Side-chain changes in a nanobody directed at a HicA family toxin

A glutamine near the end of a helix lies at the centre of this site, where two nanobody loops meet it, one through a side chain and the other backbone to backbone. The target is a HicA family toxin of a type II toxin-antitoxin system from Hyphomicrobiales. All structures and changes in binding described here are computed predictions, not measurements.

Target sequence: MHNKRLEAFRNDPAGAWTPADFEITASQYAIKFRKVTGTHVVFTHPSVPNCVAIPMKAQVRSVHVKAFVAMVDLMDELDK

Starting nanobody: DVQLVESGGGSVQAGGSLRLSCAASGKTTRIALMGWFRQAPGKEREGVAAGYVYGGDTYYADSVKGRFTVSLDNAENTVYLQMNSLKPEDTALYYCAAVRPGYGGGFGPEDMSYWGQGTQVTVSS

Numbering is sequential along each chain and follows no antibody scheme. In the binder's CDR1, Arg30 forms a salt bridge with target Asp79, and Ala32 rests on target Ala30. In CDR2, Tyr52, Tyr54 and Gly56 face the target stretch from Ser27 to Lys32. In CDR3, Pro101 lies against target Tyr29, and the Gly102 backbone hydrogen-bonds to target Asn3 and to that central glutamine, Gln28. Each mutant is compared with the working design, the best sequence up to that point.

In this binder, Y54L+G102M+Y103R+G104P is predicted to reduce binding sharply. The changes replace Tyr54, which covers target Ala30, Ile31 and Lys32, and three CDR3 residues beside target Gln28. The mutant cannot be placed reliably on the target, and no single change can be blamed.

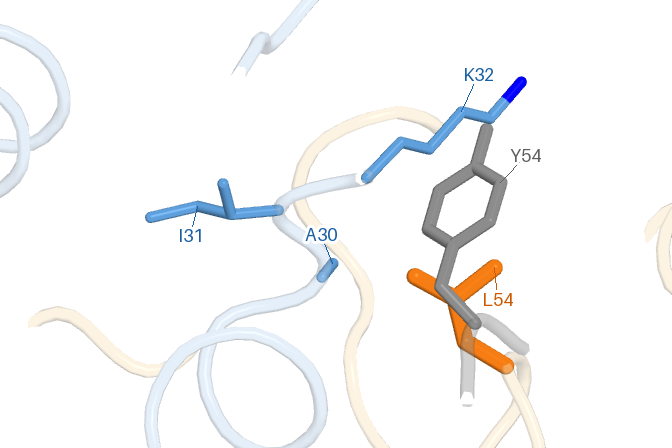
Y54L beside target Ala30, Ile31 and Lys32, with the old side chain gray, the new one orange and target residues blue. Dashes in these pictures mark polar contacts in a single prediction; the discussion ignores those that don't recur across predictions.

If Y54W is applied, binding is expected to go down. Tryptophan keeps the backbone hydrogen bond to target Ser27 and lies on Ala30, Ile31 and Lys32 just as tyrosine does, so the contacts do not explain the loss.

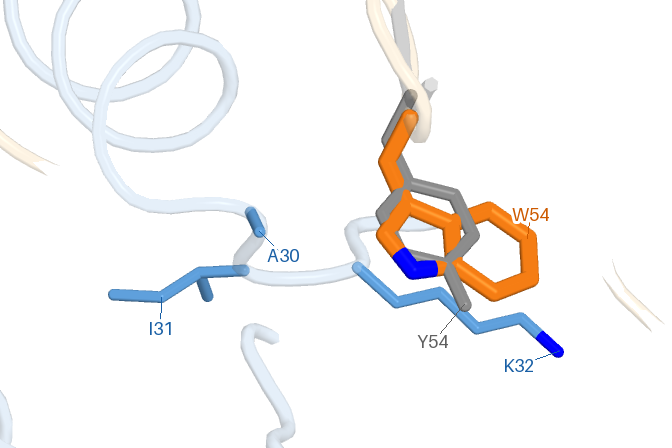
Y54W beside target Ala30, Ile31 and Lys32.

The sequence containing Y52S+G55T+G102W+G104Q is predicted to bind far more loosely. It removes the ring lying on target Ser27 and Gln28 and adds side chains to three glycines at the interface. Lost packing and crowding are both plausible, but no dependable complex emerges to distinguish them.

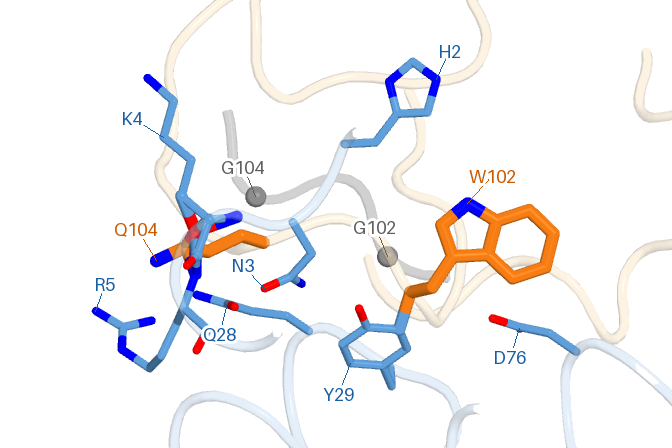
G102W+G104Q near target Asn3, Lys4, Gln28 and Tyr29.

Against the working design, the Y52L mutant ranks far lower for predicted binding. Tyr52 rests on target Ser27 and Gln28, whereas with leucine the binder's placement is uncertain. A flat aromatic ring probably covers this polar helix surface better than a branched aliphatic group.

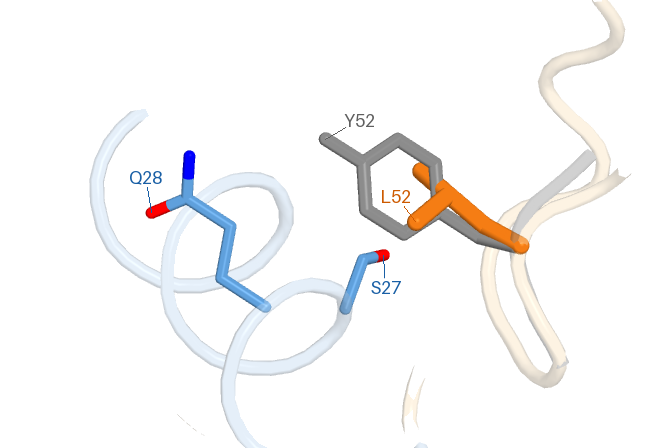
Y52L beside target Ser27 and Gln28.

A32S leaves predicted binding about the same. Serine preserves the contact with target Ala30 and adds a hydrogen bond to the backbone of target Gln28. That bond may only repay the cost of taking the hydroxyl out of water. The working design keeps alanine.

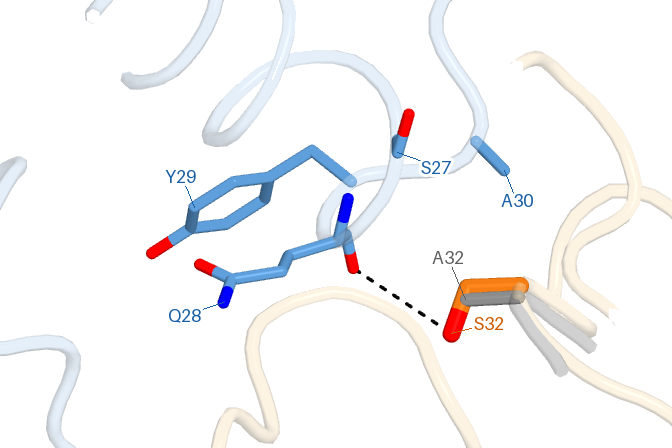
A32S beside target Ser27, Gln28, Tyr29 and Ala30.

With R30N+G55H+G102D+Y103F applied, binding is expected to fall steeply. The binder loses the positive charge that pairs with target Asp79, and Gly102 is again replaced. Its new contacts cannot be modelled with confidence, and the four effects cannot be separated.

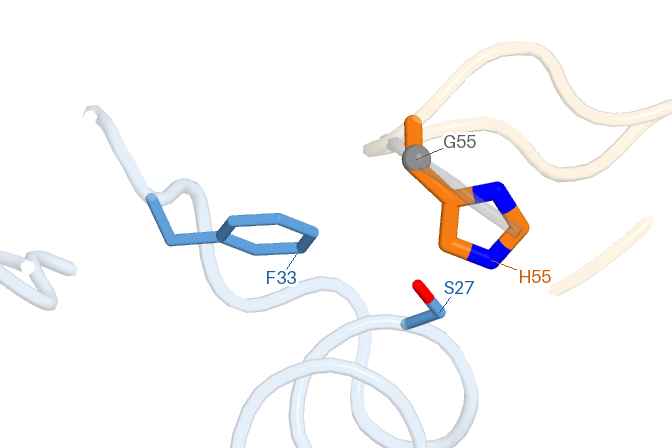
G55H near target Ser27 and Phe33, with the mutant laid onto the working design's pose.

The sequence containing G102V is predicted to bind much more loosely. Gly102 hydrogen-bonds through its backbone to target Asn3 and Gln28, while the valine mutant has no well-defined position on the target. Such a close backbone approach probably depends on glycine's small size or conformational freedom. This may also contribute to the earlier losses involving Gly102.

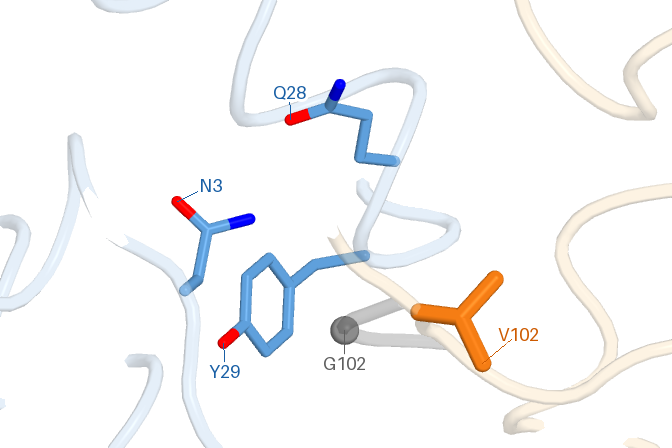
G102V beside target Asn3, Gln28 and Tyr29.

Compared with the working design, A32V+Y54T+Y103N+G104L ranks far lower for computed binding. Branched side chains replace both Ala32 and Tyr54, the binder residues resting on target Ala30, and CDR3 changes near target Gln28. Without a trustworthy structure, the cause remains open.

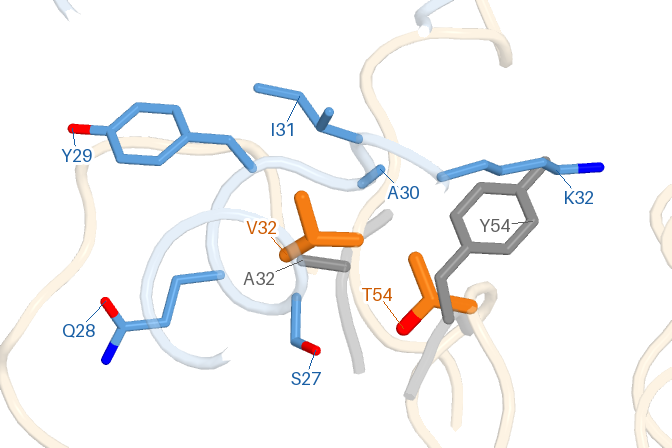
A32V+Y54T along the target stretch from Ser27 to Lys32.

In this binder, Y54I greatly reduces predicted binding. The ring spanning target Ala30, Ile31 and Lys32 is gone, and no convincing binding arrangement remains. Since tryptophan costs less, branching next to the backbone may be especially awkward here.

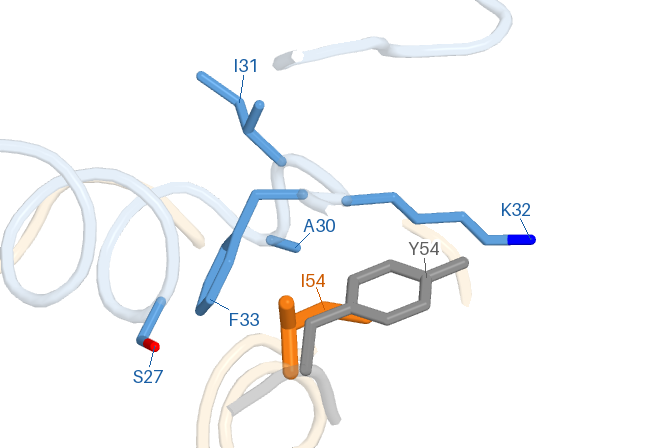
Y54I near target Ser27, Ala30, Ile31 and Lys32.

If G104D is applied, binding is predicted to go up. Glycine only grazes target Asn3 and Gln28, whereas aspartate sits against Asn3 and hydrogen-bonds to the backbone of target Lys4. A carboxylate plausibly suits this spot because the start of a helix exposes backbone NH groups. G104D enters the working design.

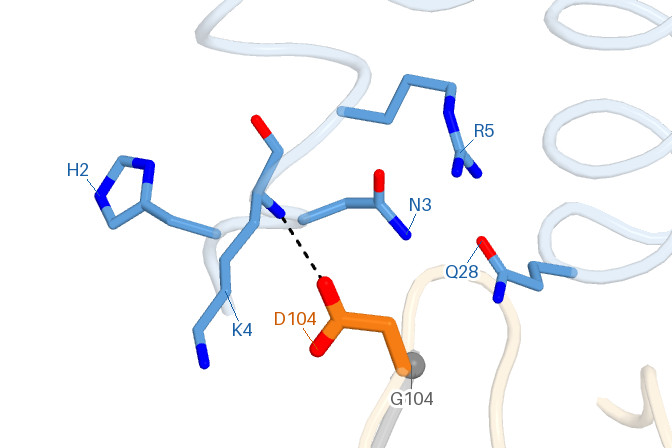
G104D near target Asn3, Lys4, Arg5 and Gln28.

The sequence that adds I31M+Y54N+G56Q+P101I is predicted to bind more tightly. Asn54 hydrogen-bonds to target Ser27 through its side chain, where tyrosine used its backbone. It also bonds to the backbone of target Ile31 and stays against Ala30 and Lys32. Gln56 trades glycine's bond to target Ser27 for packing on target Phe33 and a bond to its backbone. Both amides seem suited to the exposed main chain of this loop and strand.

Ile101 lies on target Tyr29 as proline did, and Met31 remains marginal. Elsewhere, binder Ala32 gains contact with target Gln28, and binder Val53 with target Ala30. Binder Tyr52 no longer rests on Gln28, and Arg30 loses a bond to the backbone of target Asp79 while keeping the salt bridge. The credit belongs to the four changes jointly, and all are carried forward.

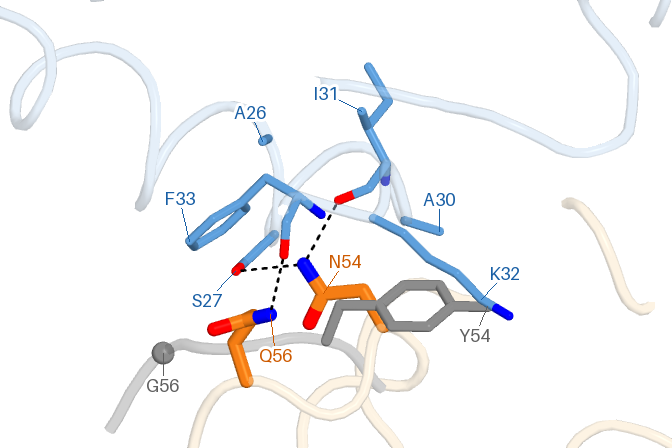
Y54N+G56Q near target Ser27, Ala30, Ile31, Lys32 and Phe33.

Against this new working design, N54K ranks far lower for predicted binding. Lysine cannot both donate and accept hydrogen bonds as the asparagine amide can at target Ser27 and Ile31, and it may be repelled by target Lys32. The mutant's geometry is too uncertain to confirm either idea.

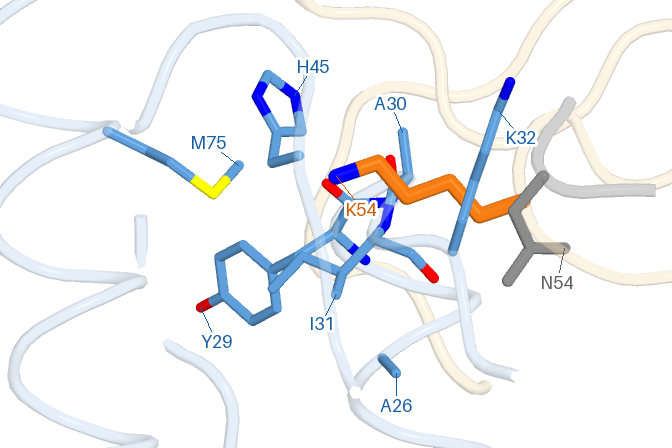
N54K near target Ala26, Ala30, Ile31 and Lys32, with the mutant laid onto the working design's pose.

N54H reduces modelled binding. Histidine behaves like the original tyrosine, with a backbone bond to target Ser27 and packing on Ala30, Ile31 and Lys32, but lacks asparagine's side-chain bonds. Binder Val53 also loses its hold on target Ala30, and Gln56 on target Phe33, suggesting that a ring here alters how the whole loop sits.

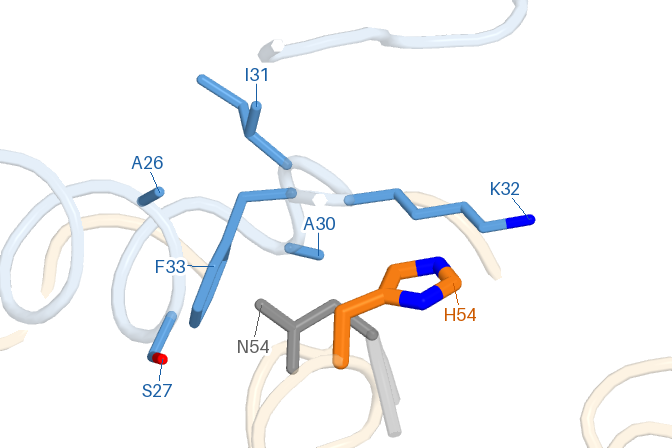
N54H near target Ser27, Ala30, Ile31, Lys32 and Phe33.

If Q56Y is applied, binding is expected to stay roughly flat. Tyrosine gives up the bond to the backbone of target Phe33 but spreads across target Glu23, Ile24, Ser27 and Phe33. Broader packing apparently offsets the lost bond, and glutamine is retained.

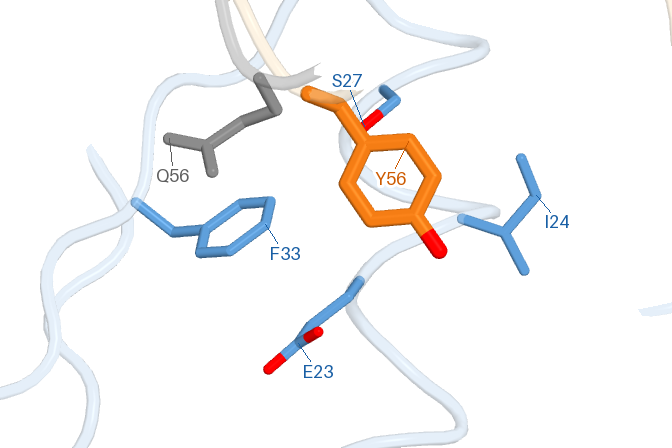
Q56Y beside target Glu23, Ile24, Ser27 and Phe33.

The sequence containing V53A is predicted to bind far more loosely. Valine presses against target Ala30, which alanine scarcely reaches. This small nonpolar contact appears important, although valine may also help to shape CDR2.

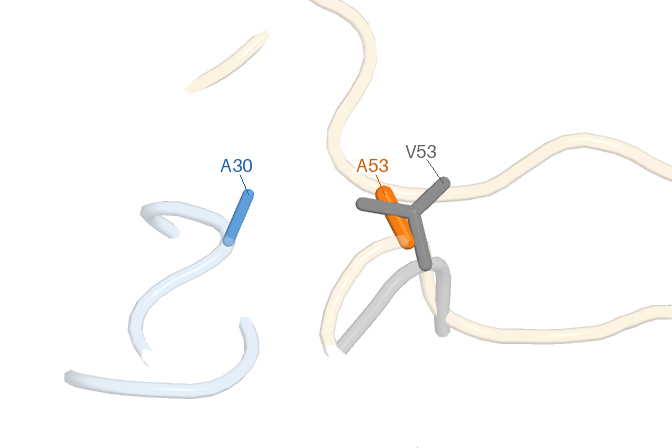
V53A beside target Ala30.

Relative to the working design, M31V+A32F+Y52N+Y103F ranks much lower for computed binding. Binder Phe32 adds contact with target Ala30 to that with Gln28, Asn52 largely loses tyrosine's contact with target Ser27, and positions 31 and 103 stay peripheral. Removal of Tyr52 is a reasonable suspect given Y52L, but this mutant does not isolate it.

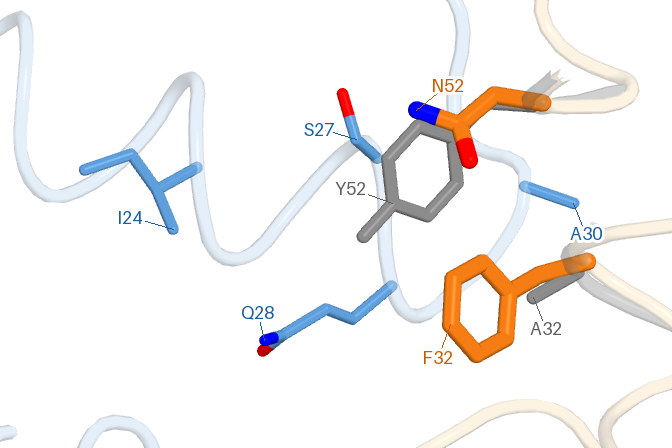
A32F+Y52N near target Ile24, Ser27, Gln28 and Ala30.

In this binder, I101V makes little difference to predicted binding. Valine lies against target Tyr29 as isoleucine does, so the extra carbon seems dispensable. Isoleucine stays.

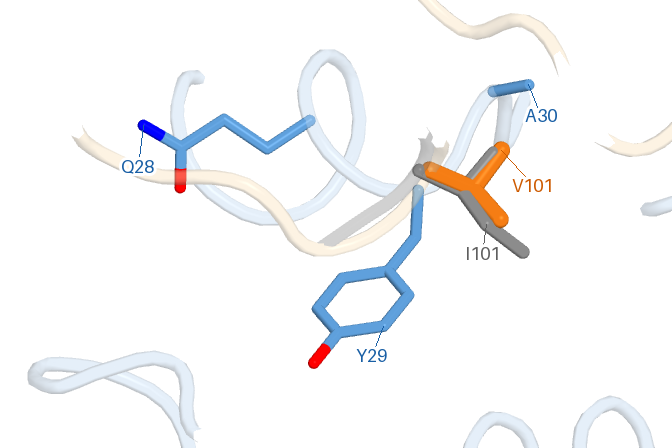
I101V beside target Gln28, Tyr29 and Ala30.

The best design overall carries I31M+Y54N+G56Q+P101I+G104D. Its predicted binding is far better than that of the starting nanobody, and its interface is modelled with confidence.

Final nanobody: DVQLVESGGGSVQAGGSLRLSCAASGKTTRMALMGWFRQAPGKEREGVAAGYVNGQDTYYADSVKGRFTVSLDNAENTVYLQMNSLKPEDTALYYCAAVRIGYDGGFGPEDMSYWGQGTQVTVSS

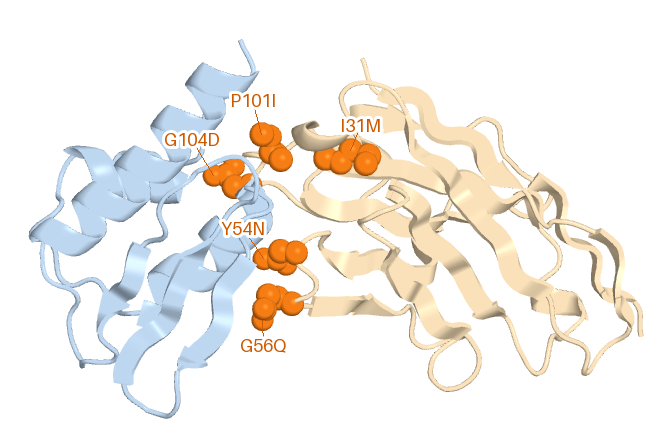
The final complex, with the target pale blue, the binder pale orange and side chains that differ from the start as orange spheres.

For this target, the predictions favor a binder that hydrogen-bonds to exposed backbone and packs closely around the helix end. In CDR3, that means glycine at 102 against target Asn3 and Gln28, aspartate at 104 for the backbone of target Lys4, and isoleucine or valine at 101 on target Tyr29. In CDR2, it means tyrosine at 52 on target Ser27, valine at 53 on target Ala30, and asparagine at 54 bridging target Ser27 and Ile31. Position 56 accepts glutamine or tyrosine beside target Phe33. Binder Arg30 pairs with target Asp79, although its contribution is never tested alone.

The predictions disfavor adding a side chain at 102, removing the ring at 52 and shortening 53. At 54, tryptophan and isoleucine fare worse than tyrosine, and histidine and lysine fare worse than asparagine.